Mutational analysis of a minibinder against a shikimate kinase

The binder covers a patch of shikimate kinase from Candidatus Roizmanbacteria where several helices flank a strand, and where aromatic and aliphatic side chains lie among charged ones. The starting design is a 66-residue minibinder that presents two helices to this surface. All complexes here are computer models, and the outcomes drawn from them are predictions, not measurements.

Target sequence: MIIVIFGYPGTGKTYVGKIFEKYFGFYLYEGDFDMPKSMKIKVAKNYHIFDCDRDKLFDNIERKIKILKNIHKKLIVTQTFIKEKYRKQILRANPEAKFIYIKTDEEIRQKRLAKRKNVSLSKKYADQMIINFDKPKIDHQIIYNNEEGGEVLKKQIYHCNITLINQEMV

Starting binder sequence: MRDYTGLTKDELRAAIVEEQVKYKKAYAPYTAEGPYSTDPERVAEHEKHYAIREALMTVLENKMAQ

Modelled complex:
Amino acid sequence: MIIVIFGYPGTGKTYVGKIFEKYFGFYLYEGDFDMPKSMKIKVAKNYHIFDCDRDKLFDNIERKIKILKNIHKKLIVTQTFIKEKYRKQILRANPEAKFIYIKTDEEIRQKRLAKRKNVSLSKKYADQMIINFDKPKIDHQIIYNNEEGGEVLKKQIYHCNITLINQEMV
Amino acid sequence: MRDYTGLTKDELRAAIVEEQVKYKKAYAPYTAEGPYSTDPERVAEHEKHYAIREALMTVLENKMAQ
């Protein structure tokens, strides 16, 4: 089973992914860990990220999913997936994949981003990512991450068409 | 230099899982911002186990293609 978590920066994708790992037996793969060095430098310097940079990142992610799904029965992947073409790329390579769109109220998301150092740089980068974020057209579930703690999130995960998730827990 | 090509697919999977535990331990306590920053010993430990895992994954990937 493969679950892909996507959404805006500051929505807590990794926090939700860790709940899947701790309570639902998934192995968490954070896709940003395979960001190419050239792209890491551009992000650190607040340079513009072109599609050619993202194409390389998502080729790395696709390769890693192919290997990790051979090792782990339950895999959860976190990344922004800013463009629909990257969501479709992963779905084409993994037709069994399920997509979860993490949403957070804008005020809460801004508060989370403001806790970072270099807030003006992080806010500018985050605002650019929102402008360039493709509205998802692939089939997906939605999880709202507006509350503290994991209890509300665990309930939402339970209700997200849970039959497929629970089939692998036996 | 270690040669992993003599390992079976099952041995490679087990070794990869062991390395994933090790590099996640080096990574996890510090990282809202990632593993790079403040403790050179932790960064070196993370990079070591990550590199071993990547080498094991390359061998496993090649065997999966056969």

Each mutant is built from and compared with the template, the best design at that point, which is initially the starting binder. All mutations are in the binder.

Mutating lysine 24 to tryptophan and tyrosine 27 to isoleucine, both in the first helix, sharply decreases predicted affinity. In the template, Lys24 forms a salt bridge with target Glu21, hydrogen bonds to the backbone of target Leu28 and lies against target Tyr27, while the binder's own Tyr27 rests on target Phe33. The mutant cannot be placed reliably, so neither loss can be singled out.

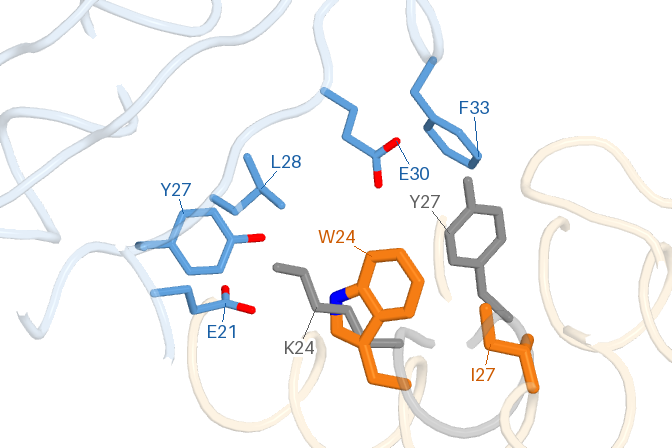
Lysine 24 to tryptophan and tyrosine 27 to isoleucine, overlaid on the template pose near target Glu21, Tyr27, Leu28 and Phe33, with old side chains gray, new ones orange and target residues blue. These views use one predicted model apiece and draw its polar contacts as dashes; only those that persist from model to model count as bonds in the text.

The mutant combining tyrosine 27 to phenylalanine with methionine 57 to valine scores far below the template. Met57, in the second helix, reaches target Lys64, Ile67 and Leu68, whereas the shorter valine retains only Ile67. The binder shifts, its new Phe27 leaves target Phe33 to graze Lys18, and hydrogen bonds elsewhere break. Reduced nonpolar packing plausibly contributes.

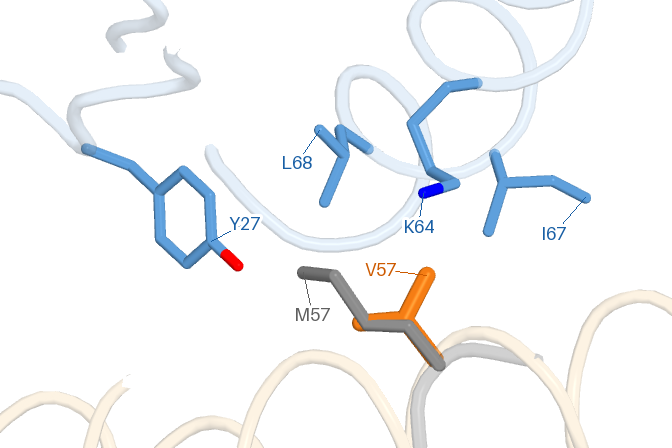
Methionine 57 to valine near target Lys64, Ile67 and Leu68, with the template overlaid on the new pose.

Predicted affinity decreases steeply with lysine 24 to valine and leucine 60 to asparagine. Valine cannot supply the lysine's charge or reach, and asparagine puts a polar amide where the second helix's Leu60 lay against target Ile71. Either could be costly, but the model yields no dependable arrangement to inspect.

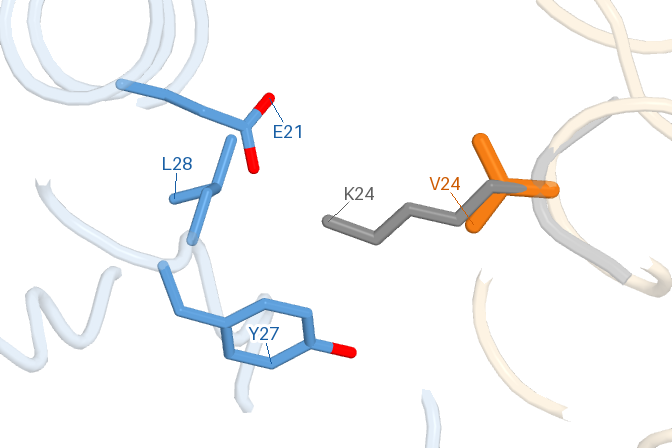
Lysine 24 to valine, overlaid on the template pose beside target Glu21, Tyr27 and Leu28.

Arginine 13 to leucine with tyrosine 23 to aspartate, both in the first helix, scores below the template. Arg13 hydrogen bonds to the side chain and backbone of target Asn70 and leans on Ile71; leucine offers only nonpolar contact with target Ile67 and Ile71. Asp23 meets target Phe33 instead of bonding to target Tyr27. The binder moves, pulling its Gln20 off that tyrosine, and a new salt bridge from binder Glu33 to target Arg116 apparently fails to compensate.

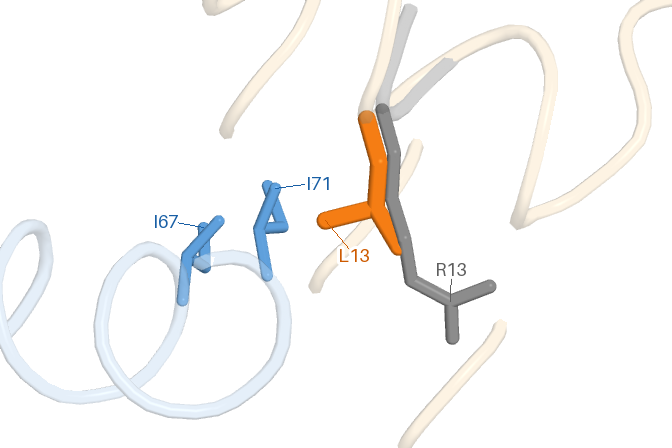
Arginine 13 to leucine beside target Ile67 and Ile71, with the template overlaid on the new pose.

With arginine 13 to lysine and valine 17 to alanine, predicted affinity decreases. Lysine keeps the charge and the contact with target Ile71 but not the bonds to Asn70, while alanine gives up the valine's faint contact with target Ile71 and His72. The pose also shifts. Arginine's longer reach and branched donor group may suit this site, although neither of its replacements is tested alone.

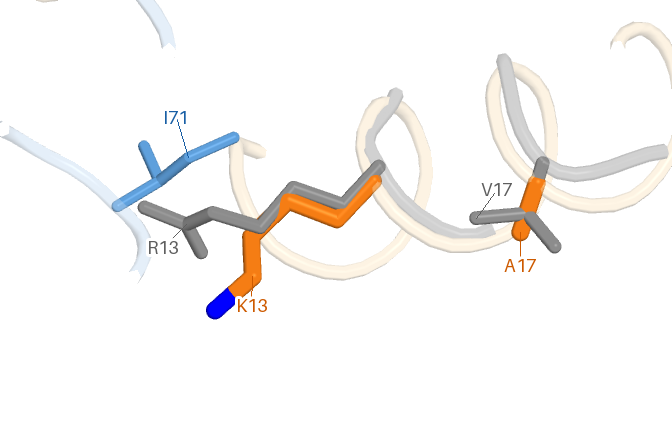
Arginine 13 to lysine and valine 17 to alanine near target Ile71, with the template overlaid on the new pose.

Changing isoleucine 16 to tyrosine and tyrosine 27 to arginine puts the mutant far below the template, with no trustworthy model of the complex. The original first-helix residues pack against target Ile71 and Phe33, respectively. A bulky ring may crowd the former site, and a charged group may be a poor partner at the latter.

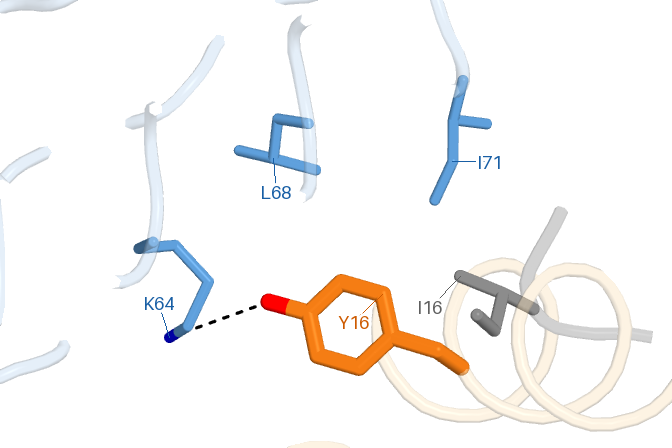
Isoleucine 16 to tyrosine near target Lys64, Leu68 and Ile71.

The single mutation tyrosine 23 to phenylalanine increases predicted affinity. Removing the hydroxyl eliminates a hydrogen bond to target Tyr27, which the ring now only brushes. That bond is evidently dispensable, perhaps because it scarcely repays the hydroxyl's lost contact with water, but the contacts do not explain the gain. This mutant becomes the template.

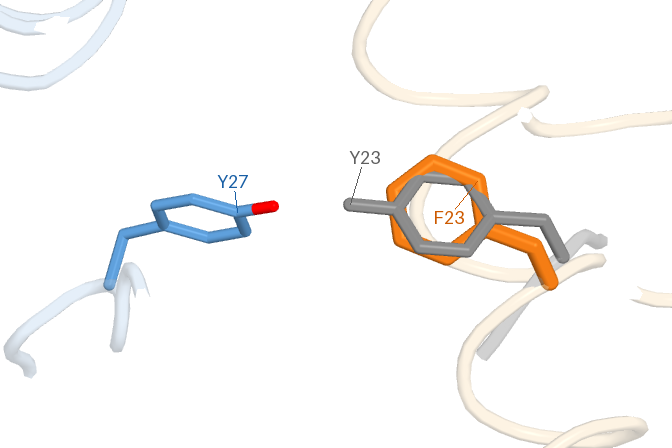
Tyrosine 23 to phenylalanine beside target Tyr27.

Lysine 24 to aspartate together with glutamate 61 to glutamine causes a large decrease in predicted affinity. Aspartate places a negative charge where the lysine paired with target Glu21. In the second helix, Glu61 lies against target Arg63 and Ile67 and forms a salt bridge to the arginine, which neutral glutamine cannot reproduce. Poorer charge matching is a likely cause, though the mutant's position remains unresolved.

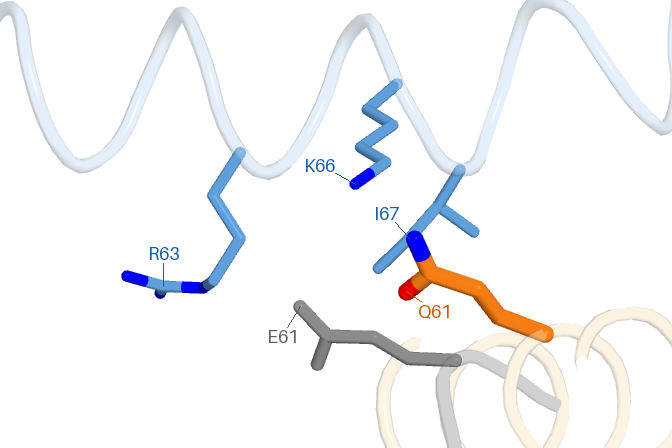
Glutamate 61 to glutamine near target Arg63, Lys66 and Ile67.

A mutant carrying threonine 31 to phenylalanine and glutamate 54 to arginine scores far below the template and has no credible docked structure. Thr31, in the first helix, only skims target Lys18. Glu54, in the second, bridges to target Arg63 and Lys64 despite the nearby negative Asp34. Arginine would probably be repelled by that basic pair, although the added phenylalanine may also interfere.

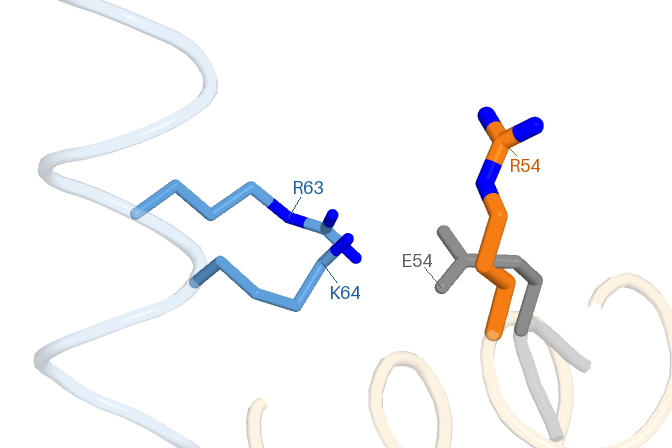
Glutamate 54 to arginine, overlaid on the template pose beside target Arg63 and Lys64.

Predicted affinity increases with lysine 9 to methionine and valine 21 to proline. Neither first-helix position had a persistent target contact, and afterward only Met9 lightly touches target Asn70. The binder settles differently: its Phe23 and Lys24 now meet target Phe33, and its Arg53 pairs with target Asp34, while its Tyr50 releases both target residues. Proline may alter the helix's shape, but the two mutations are not separated. Both enter the template.

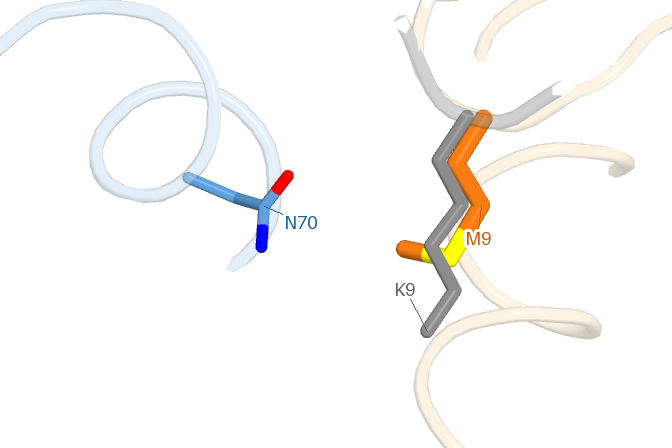
Lysine 9 to methionine beside target Asn70.

Lysine 24 to asparagine, on its own, decreases predicted affinity. The short, neutral side chain keeps none of the lysine's contacts with target Glu21, Tyr27, Leu28 and Phe33. Binder Arg53 also loses target Asp34, which binder Tyr50 takes up again. This isolated mutation suggests that the site needs a long side chain with a positive tip, consistent with the earlier tryptophan, valine and aspartate mutants.

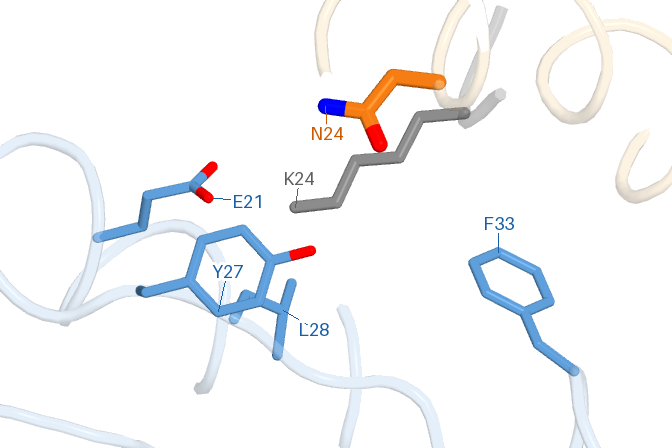
Lysine 24 to asparagine near target Glu21, Tyr27, Leu28 and Phe33.

Pairing tyrosine 27 to isoleucine with arginine 53 to methionine produces a score far below the template's. Isoleucine still touches target Phe33, but binder Lys24 no longer does. In the second helix, Met53 makes no lasting contact, removing both a salt bridge to target Asp34 and a like-charge approach to Lys64. Weaker enclosure of target Phe33 may contribute, though these changes do not clearly account for so large a drop.

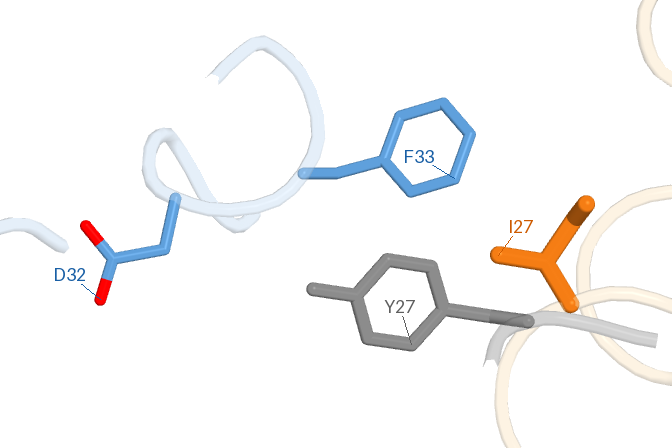
Tyrosine 27 to isoleucine beside target Asp32 and Phe33.

Proline 29 to alanine with histidine 49 to glutamine scores above the template. These positions, in the first and second helices respectively, have no sustained target contact before or after, yet binder Tyr50 regains its hydrogen bond to target Asp34. The benefit is presumably indirect, perhaps because alanine favors a regular helix, but it cannot be assigned to one mutation. Both are carried forward in the new template.

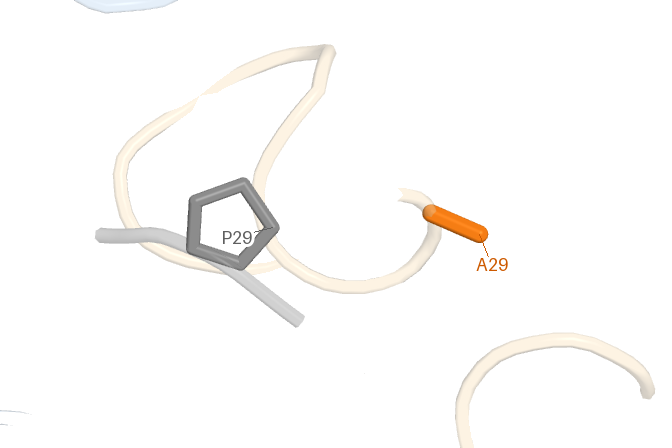
Proline 29 to alanine, with the template overlaid on the new pose and no target residue close enough to draw.

Introducing glutamine 20 to phenylalanine and alanine 32 to glutamine into the first helix decreases predicted affinity. Gln20 lies against target Tyr27 and hydrogen bonds to it and to His72, whereas phenylalanine merely grazes target Tyr27 and Leu68. Position 32 stays clear of the target. Binder Leu60 gains target Ile67, but binder Arg13 loses its bonds to Asn70, suggesting that the rigid ring may disturb neighboring contacts.

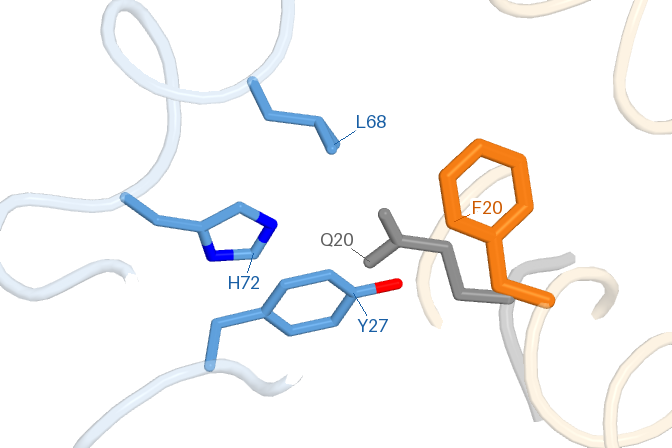
Glutamine 20 to phenylalanine near target Tyr27, Leu68 and His72.

Glutamine 20 to methionine leaves predicted affinity essentially unchanged, and the template is retained. Methionine also forfeits the bonds to target Tyr27 and His72, keeping only a slight touch on the tyrosine, from which binder Lys24 withdraws. Those bonds therefore seem inessential. The preceding decrease more likely reflects the ring's bulk or its companion mutation.

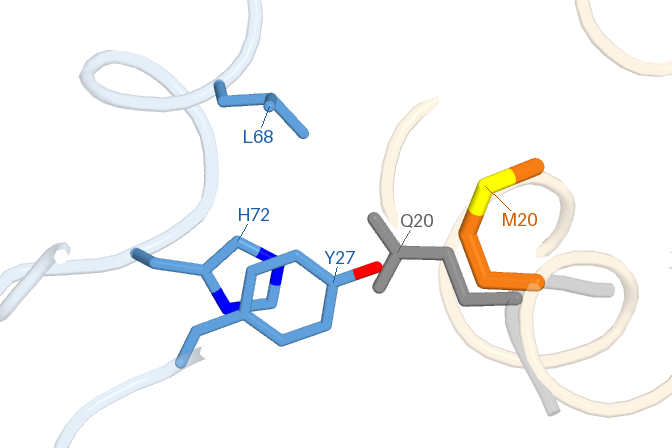
Glutamine 20 to methionine near target Tyr27, Leu68 and His72.

The mutant with phenylalanine 23 to alanine and arginine 53 to valine scores level with the template and does not replace it. Ala23 hardly reaches target Phe33, and binder Lys24 leaves that ring, but binder Tyr50 moves against it, possibly compensating. Valine loses both the attraction to target Asp34 and the repulsion from Lys64, which may roughly cancel. Arg53 thus appears replaceable, pointing tentatively to position 27 in the earlier mutant containing Met53.

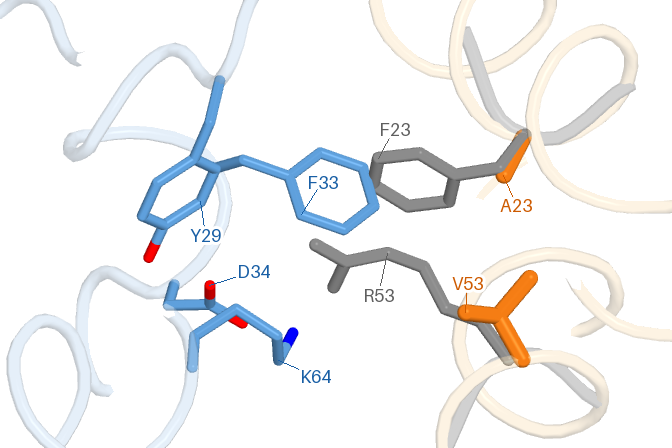
Arginine 53 to valine and phenylalanine 23 to alanine near target Tyr29, Phe33, Asp34 and Lys64.

Predicted affinity decreases with threonine 31 to tryptophan and methionine 57 to tyrosine. Where Thr31 only brushed target Val119, tryptophan lies against target Lys40 and Ser120, but Tyr36 in the binder's loop loses Lys40. Tyr57 keeps target Lys64 and Ile67 while missing Leu68, and binder Thr58 and Met64 lose target Arg63 and Ile67, respectively. The larger rings seem to gain some contacts at the expense of others.

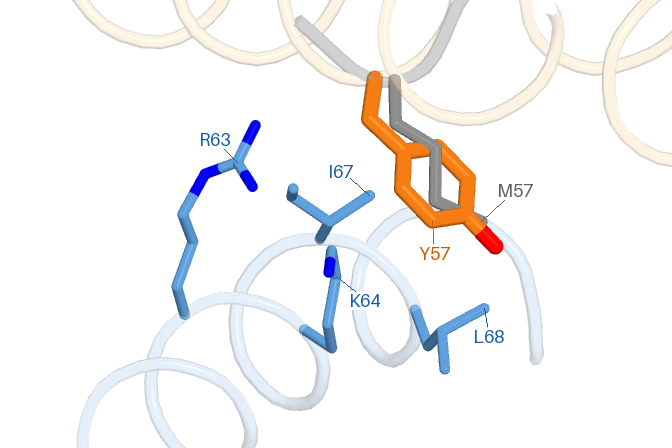
Methionine 57 to tyrosine near target Arg63, Lys64, Ile67 and Leu68.

Glutamate 54 to tyrosine combined with methionine 57 to arginine scores far below the template. Tyrosine cannot form the salt bridges to target Arg63 and Lys64, and arginine brings a positive charge beside that lysine, where methionine packed against it, Ile67 and Leu68. Charge mismatch is plausible, but the modeled placement is too uncertain to confirm it.

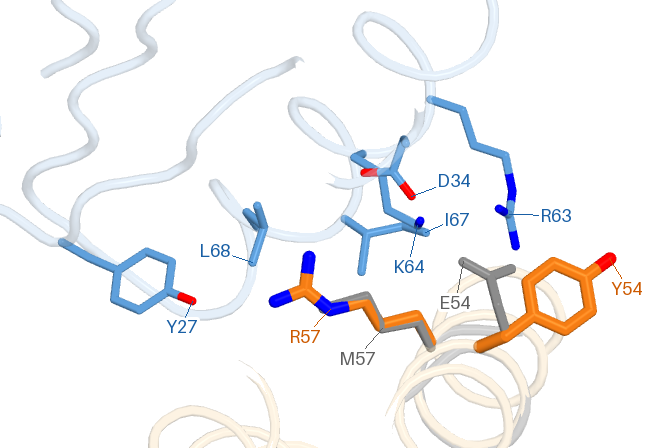
Methionine 57 to arginine and glutamate 54 to tyrosine, overlaid on the template pose near target Asp34, Arg63, Lys64, Ile67 and Leu68.

The best design overall carries lysine 9 to methionine, valine 21 to proline, tyrosine 23 to phenylalanine, proline 29 to alanine and histidine 49 to glutamine. It scores far above the starting binder, and its interface is modeled with confidence.

Final binder sequence: MRDYTGLTMDELRAAIVEEQPKFKKAYAAYTAEGPYSTDPERVAEHEKQYAIREALMTVLENKMAQ

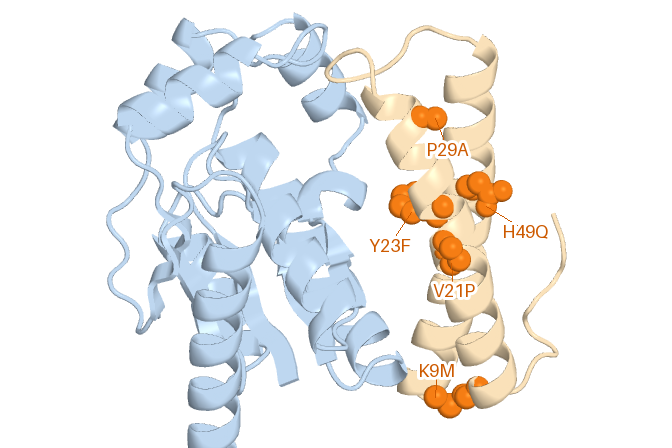
The final complex, with the target pale blue, the binder pale orange and side chains that differ from the start shown as orange spheres.

Against this target, the predictions favor preserving the central contacts and adjusting their surroundings. The clearest preference is for binder Lys24, whose long, positive side chain reaches target Glu21 and the Leu28 backbone. Paired mutations give less direct support for binder Tyr27 against target Phe33, Arg13 as a hydrogen bond donor to target Asn70, and acidic Glu54 and Glu61 facing the target's basic Arg63 and Lys64 patch. They also favor flexible Met57 and aliphatic Ile16 and Leu60 over target Ile67, Leu68 and Ile71.

Binder position 23 favors phenylalanine over tyrosine, while positions 20 and 53 can give up their polar contacts in some mutants. Positions with little direct contact are worth varying, since they may change how the helices sit. The predictions argue against replacing Lys24 and, more tentatively, against replacing binder Tyr27, adding positive charge opposite target Arg63 and Lys64, or placing bulky rings at binder positions 16, 20, 31 and 57.